Biochemist: The target is the CRISPR-associated endonuclease Cas2 from Micromonosporaceae.

Target sequence: MQPSWWTVTFDLPDDRDRRQLTTLLRRHGVRVLYSVFTIHIGDAHLDRLLAASAERFTGGGHLLALPSCPDCETAGYGVPLEVLPEQGWAGW

Starting nanobody: QVQLQESGGGLVQAGGSLRLSCAASGRTSNLNRMGWYRQAPGKERELVATITSDGSTKYADSVRGRFTIARDNAKNTVYLQMNSLNPEDTAVYYCNANDLDRPIYFLGIYWGQGTQVTVSS

Folding the sequences together gives this model.
Amino acid sequence: MQPSWWTVTFDLPDDRDRRQLTTLLRRHGVRVLYSVFTIHIGDAHLDRLLAASAERFTGGGHLLALPSCPDCETAGYGVPLEVLPEQGWAGW
Amino acid sequence: QVQLQESGGGLVQAGGSLRLSCAASGRTSNLNRMGWYRQAPGKERELVATITSDGSTKYADSVRGRFTIARDNAKNTVYLQMNSLNPEDTAVYYCNANDLDRPIYFLGIYWGQGTQVTVSS
Repeated sequence: MQPSWWTVTFDLPDDRDRRQLTTLLRRHGVRVLYSVFTIHIGDAHLDRLLAASAERFTGGGHLLALPSCPDCETAGYGVPLEVLPEQGWAGW
Repeated sequence: QVQLQESGGGLVQAGGSLRLSCAASGRTSNLNRMGWYRQAPGKERELVATITSDGSTKYADSVRGRFTIARDNAKNTVYLQMNSLNPEDTAVYYCNANDLDRPIYFLGIYWGQGTQVTVSS
């Protein structure tokens, strides 16, 4: 019922599938790493998103969604949410 | 990992019948949904039929009454009985399976390589 935070990651070999999933996930949150998103979504809506992915993504693959701890902190999220940790921050 | 192997495709005259089989191997204990999709030349892949592990089925309107999906959970095999075939059924038929584990949502999406069904008039 009430939306909560999820960490979603994926391993999809097909480029079109990855772009489509990225578009869907951006509606609910932000990209943290190349294939890792943090999203705010209700459980029922997440179930529907995963079911649609199972039917649509013709290249196959895997998705994992983990509930995020709302009281936990991670370094770096307070300023730039769309930036990668250490590796992607060279020059910032 | 789950591998899907289709069989049973081929050439058949209009009005005829074919039975497709798809055997799943590998980590198959959590397969929730199995099904068949098809893709005709120049068209997008479309749903034909799905079946859940508890036996609930869904069919595309274009095949309702002519096609029957069935599943043997002990063999991890799904079947598609196709009757009263017409040329519009000509397509590559793909087996699909997925699993969804909880309480951590892990979704695997698996496809076979496809089997050609050709219906001549």

Structural biologist: All structures and shifts in binding here are computed predictions, unconfirmed by measurement.

Biochemist: Numbering sequentially along each chain, what does L107W+I109V do in the nanobody's CDR3?

Structural biologist: It gives a poorer predicted binder, so the starting design remains our template. There, binder Leu107 rests against target Leu50, Ala54 and Leu63, and binder Ile109 against target Ala54, Phe57 and Gly60. Their backbones hydrogen-bond to target Leu63 and Gly61, respectively. The variant cannot be placed reliably, so crowding by tryptophan or lost packing with valine is only a guess.

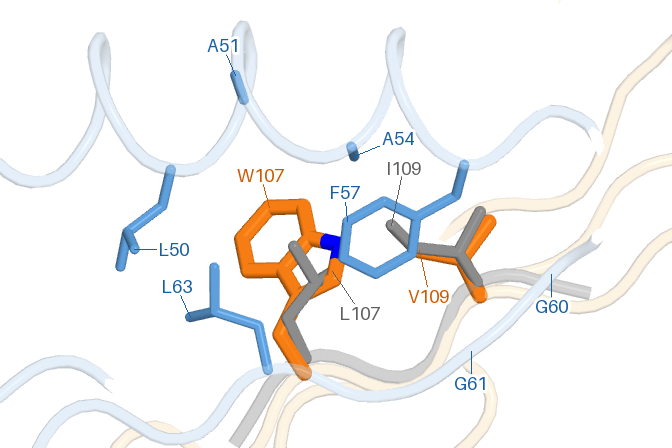
L107W+I109V near target Leu50, Ala54 and Phe57, with old side chains gray, new ones orange and target residues blue. The close-ups each come from a single predicted structure, whose polar contacts are dashed; the text follows the consensus of the predictions, so the two can differ.

Biochemist: What about L107F+G108K?

Structural biologist: That pair is computed to be unfavorable. Binder Gly108 only grazes target Gly61 and His62. Lysine adds bulk and restricts the backbone, while phenylalanine may fit leucine's space poorly, but there is no dependable pose to support either explanation.

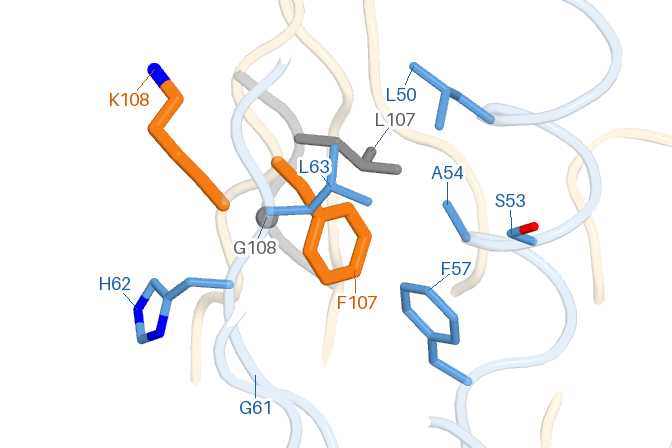
L107F+G108K beside target Leu50, Gly61, His62 and Leu63.

Biochemist: How does R102W+Y105R fare, earlier in CDR3?

Structural biologist: Predicted binding is about the same, and the template stays. Binder Arg102 forms a salt bridge with target Asp47, whereas tryptophan finds no lasting contact. Binder Tyr105 lies against target Trp6, Leu46, Asp47, Leu50 and Ala65. Arginine there keeps much of that packing and the backbone hydrogen bond to Ala65, and takes over the Asp47 bridge. Gain and loss may cancel.

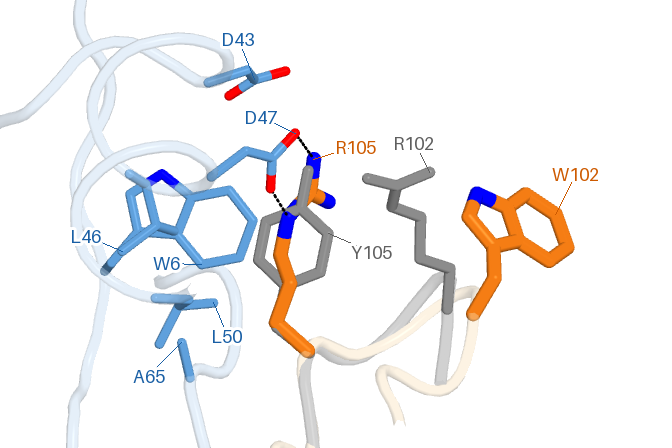
R102W+Y105R with target Trp6, Leu46, Asp47 and Ala65.

Biochemist: And P103R+Y105K?

Structural biologist: This design is expected to enhance affinity and becomes the template. Binder Lys105 pairs with both Asp43 and Asp47 on the target helix, while still touching target Trp6, Leu46 and Ala65 and keeping the backbone bond. A hydrocarbon stem with a positive tip seems suited to this greasy patch with an acidic rim. Binder Leu100 also gains contact with target Ala51. Neither residue at binder position 103 touches the target consistently, but removing proline could alter the loop, so the credit belongs to the pair.

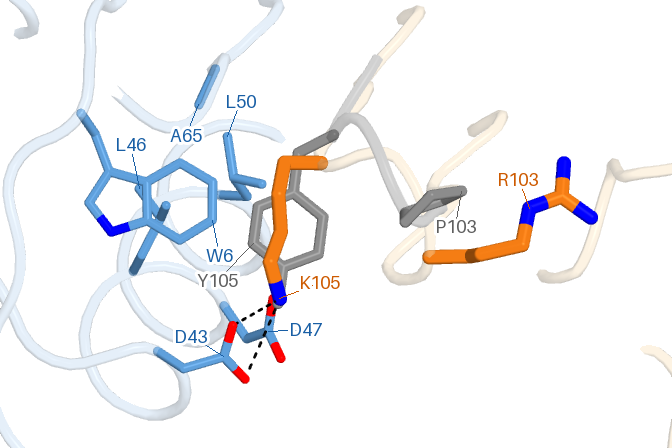
P103R+Y105K with target Trp6, Asp43, Leu46 and Asp47.

Biochemist: What happens with K105Y+F106W?

Structural biologist: It is a poorer predicted binder than the new template. Restoring tyrosine preserves packing but gives up both salt bridges, a plausible cost. Binder Trp106 meets the same target strand residues as Phe106, His62 and Leu64, though its bulk could matter too. Binder Asn98, Leu100 and Leu107 also lose some packing.

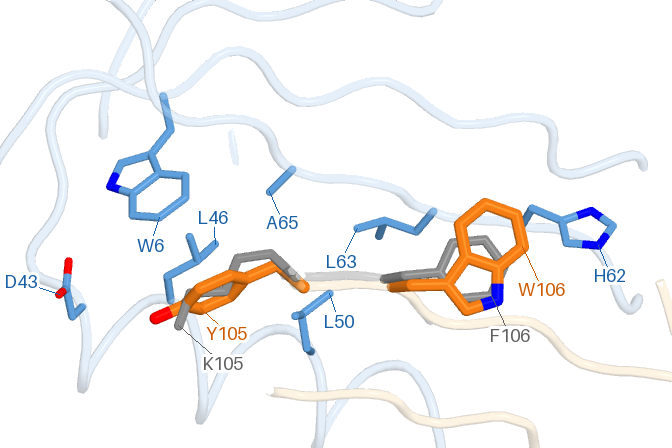
K105Y+F106W near target Trp6, Asp43, His62 and Ala65.

Biochemist: What does N32I+F106Y do?

Structural biologist: It is computed to be favorable, and both changes join the template. In CDR1, Asn32 has no stable partner, while isoleucine reaches target Ala54, a nonpolar match. Binder Tyr106 keeps the ring against target His62 and Leu64 and adds a hydrogen bond to His62. Binder Arg33 trades its salt bridge with target Glu55 for a bond to that residue's backbone, and binder Asn98 bonds to the backbone of target Phe57 but stops packing against Ala54. Either change could drive the gain.

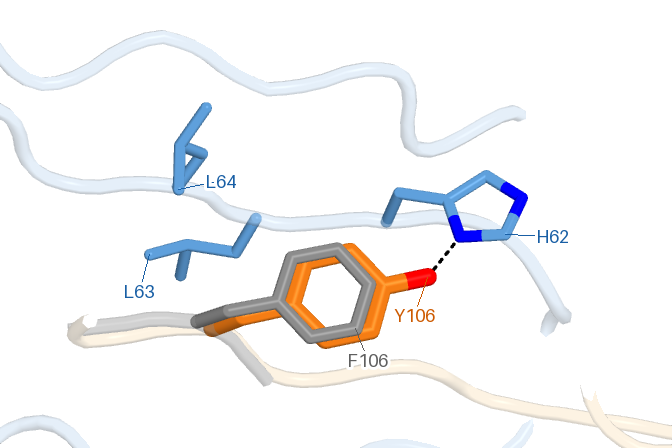
F106Y beside target His62, Leu63 and Leu64.

Biochemist: How about L31I+R102Y?

Structural biologist: That makes a far better predicted binder, which becomes the template. The contacts don't explain so large a gain. CDR1 position 31 has no persistent target contact before or after, and binder Tyr102 leans on target Asp47, as Arg102 does in the preceding template. Elsewhere, binder Asn98 regains its packing against target Ala54.

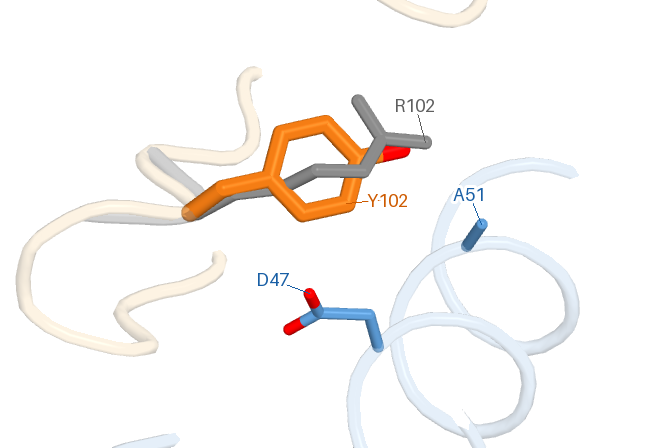
R102Y next to target Asp47 and Ala51.

Biochemist: What comes of N98G+I109P?

Structural biologist: It is expected to reduce affinity sharply, so the template stands. In CDR3, Asn98 hydrogen-bonds to the backbone of target Ala54 and Phe57, which glycine has no side chain to do. Binder Ile109 covers target Phe57, Thr58 and Gly60, and proline could disturb its backbone pairing with Gly61. Both are inferences, since the variant's placement is uncertain.

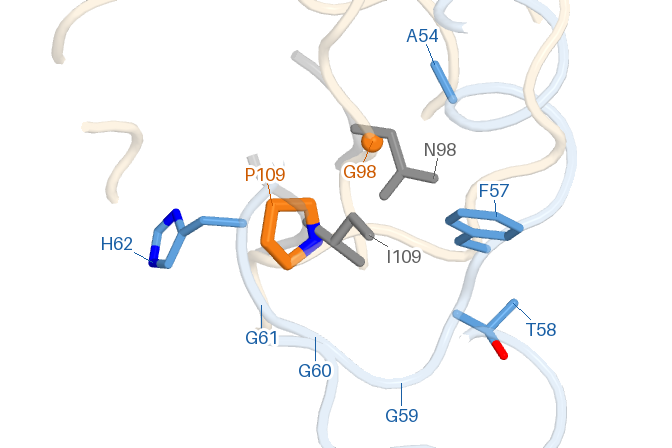
N98G+I109P laid onto the earlier design's pose, with target Ala54, Phe57 and Gly61.

Biochemist: And R33Y+K105R?

Structural biologist: This one is computed to be strongly unfavorable. Binder Arg33 bonds to the backbone of target Glu55 and Phe57, while tyrosine holds no steady contact. Binder Arg105 retains the packing and the bridge to target Asp47 but misses Asp43. Binder Ile32 and framework Tyr37 also lose touch with target Ala54 and Thr58, respectively. The cost could come from either site.

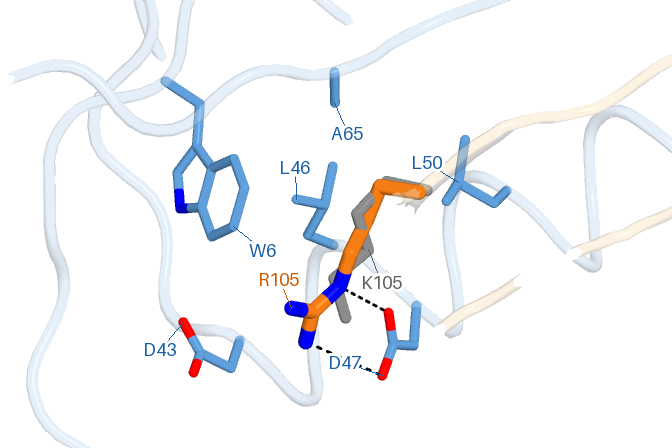
K105R with target Trp6, Asp43 and Asp47.

Biochemist: Where does L107R+I109F come out?

Structural biologist: As a much poorer predicted binder. In the template, Leu107 sits against target Ser53 and Ala54. Arginine would bring charge into a largely nonpolar area, and phenylalanine at binder position 109 might crowd the target loop around Gly60. No trustworthy pose emerges to show either effect.

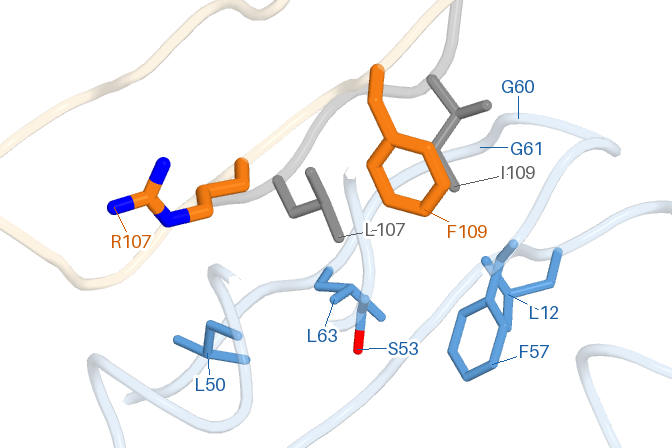
L107R+I109F near target Leu50, Ser53, Phe57 and Gly60.

Biochemist: What is the prediction for R33Y+N98F?

Structural biologist: The pair is expected to reduce affinity greatly. Binder Tyr33 again lacks a regular partner, and binder Phe98 touches target Ala54 without asparagine's hydrogen bonds. The target backbone from Ala54 to Phe57 seems to favor well-placed polar side chains over rings. Both designs containing R33Y fare badly, though neither isolates it.

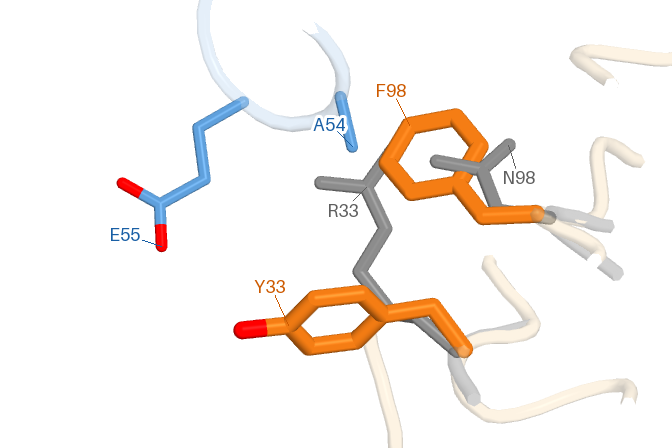
R33Y+N98F with target Ala54 and Glu55, the old binder laid onto the new pose.

Biochemist: How does Y106V+L107I compare?

Structural biologist: It is computed to be highly unfavorable. Binder Val106 still touches target Leu64 but loses both packing and hydrogen bonding with His62. Binder Ile107 keeps its backbone bond and meets target Leu50, Ala54, Phe57 and Leu63, yet that wider contact doesn't rescue the design. Losing His62 is a plausible cause, although isoleucine's branching near the backbone may also matter.

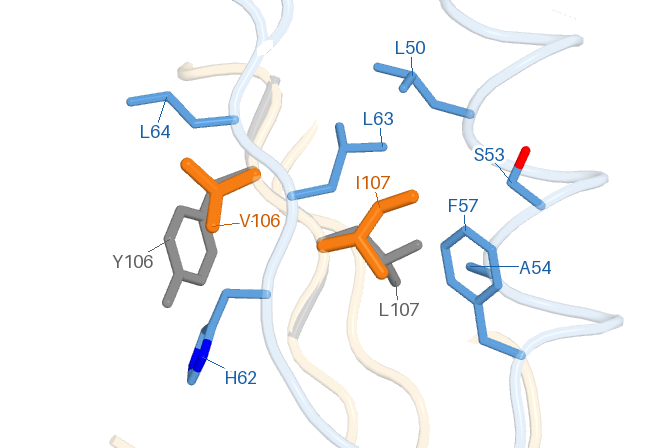
Y106V+L107I beside target Leu50, Phe57, His62 and Leu64.

Biochemist: What about K105F+L107T?

Structural biologist: It is a far poorer predicted binder, with no reliable placement. Phenylalanine cannot replace lysine's salt bridges to target Asp43 and Asp47, and threonine offers the target helix less nonpolar surface than leucine. Either might account for the drop.

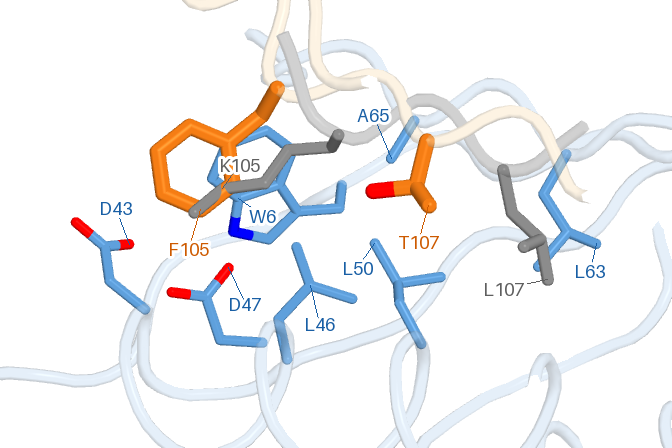
K105F+L107T with target Asp43, Asp47, Leu50 and Leu63.

Biochemist: And K105Y+I109Y?

Structural biologist: Those changes are expected to reduce affinity substantially. The charge facing the target's aspartates disappears again, and a broad ring at binder position 109 may fit poorly against target Phe57, Thr58 and Gly60. The modelled arrangement is too uncertain to assign new contacts.

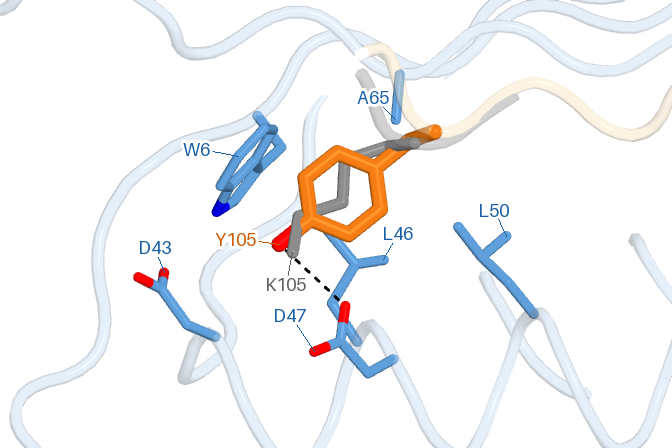
K105Y near target Trp6, Asp43, Leu46 and Asp47.

Biochemist: What does I104T+Y106Q do?

Structural biologist: It is computed to be very unfavorable. Binder Ile104 only brushes target Leu64 and Ala65, and threonine is similarly peripheral. Binder Gln106 keeps contact with target Leu64 but loses His62, despite being able to hydrogen-bond. Alongside the valine design, this suggests that a ring helps engage the histidine, though both designs carry a second change.

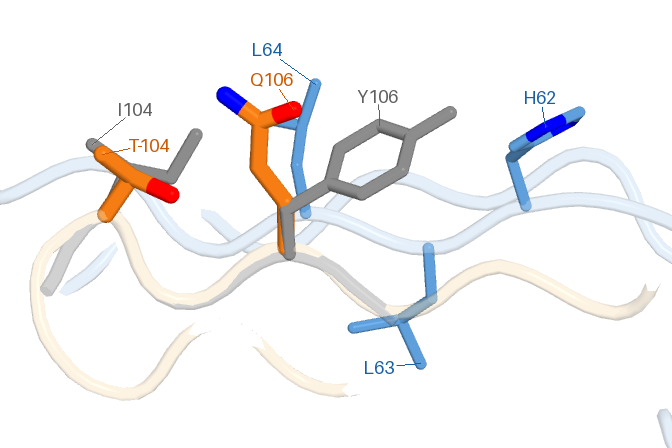
I104T+Y106Q beside target His62, Leu63 and Leu64.

Biochemist: How does K105L+I109R fare?

Structural biologist: A much poorer predicted binder results. Leucine could mimic lysine's stem but not its attraction to target Asp43 and Asp47, while arginine puts a long, charged group where binder Ile109 meets target Phe57. Without a credible pose, that remains chemical reasoning.

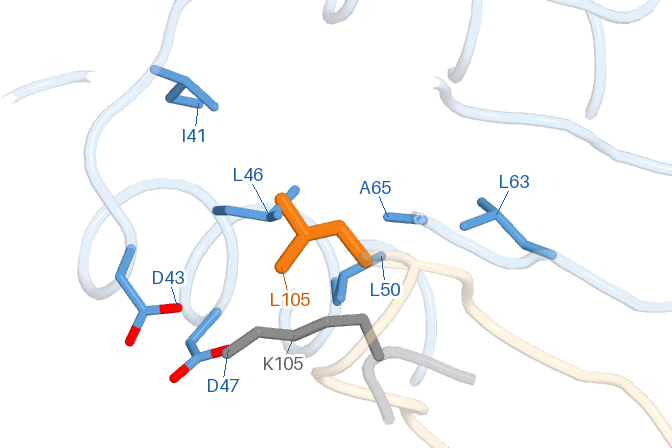
K105L laid onto the earlier design's pose, with target Asp43, Leu46, Asp47 and Leu50.

Biochemist: Which design is best overall?

Structural biologist: The template carrying L31I+N32I+R102Y+P103R+Y105K+F106Y. It is a far better predicted binder than the start, and its interface is modelled with confidence.

Final sequence: QVQLQESGGGLVQAGGSLRLSCAASGRTSNIIRMGWYRQAPGKERELVATITSDGSTKYADSVRGRFTIARDNAKNTVYLQMNSLNPEDTAVYYCNANDLDYRIKYLGIYWGQGTQVTVSS

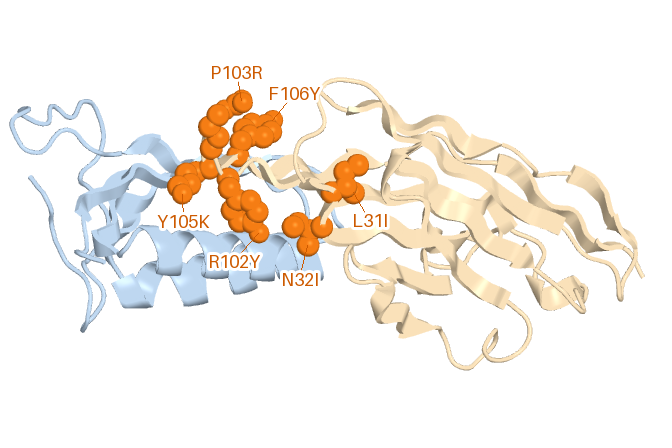
The whole final complex, with the target pale blue, the binder pale orange and side chains that differ from the start as orange spheres.

Biochemist: So what does this target want from a binder?

Structural biologist: The predictions favor a CDR3 whose backbone at positions 105, 107 and 109 pairs with target Ala65, Leu63 and Gly61. Along that stretch, they favor lysine at 105 to cross the nonpolar patch and reach both target aspartates, tyrosine at 106 to pack and hydrogen-bond with target His62, and medium aliphatic side chains, Leu107 and Ile109, against the target's helix and loop.

Around that core, binder Arg33 and Asn98 supply hydrogen bonds to the target backbone. Binder Ile32, Leu100 and Tyr102 line the helix, and framework Tyr37 and Trp111 meet target Thr58. Binder Ile31 and Arg103 arrive in favorable pairs but have no clear contact role.

The predictions argue against removing the charge at 105 or the ring at 106, stripping the hydrogen bonds from 33 and 98, or changing the size, shape or charge of 107 and 109. Because every design alters two residues together, each single-position preference remains an inference.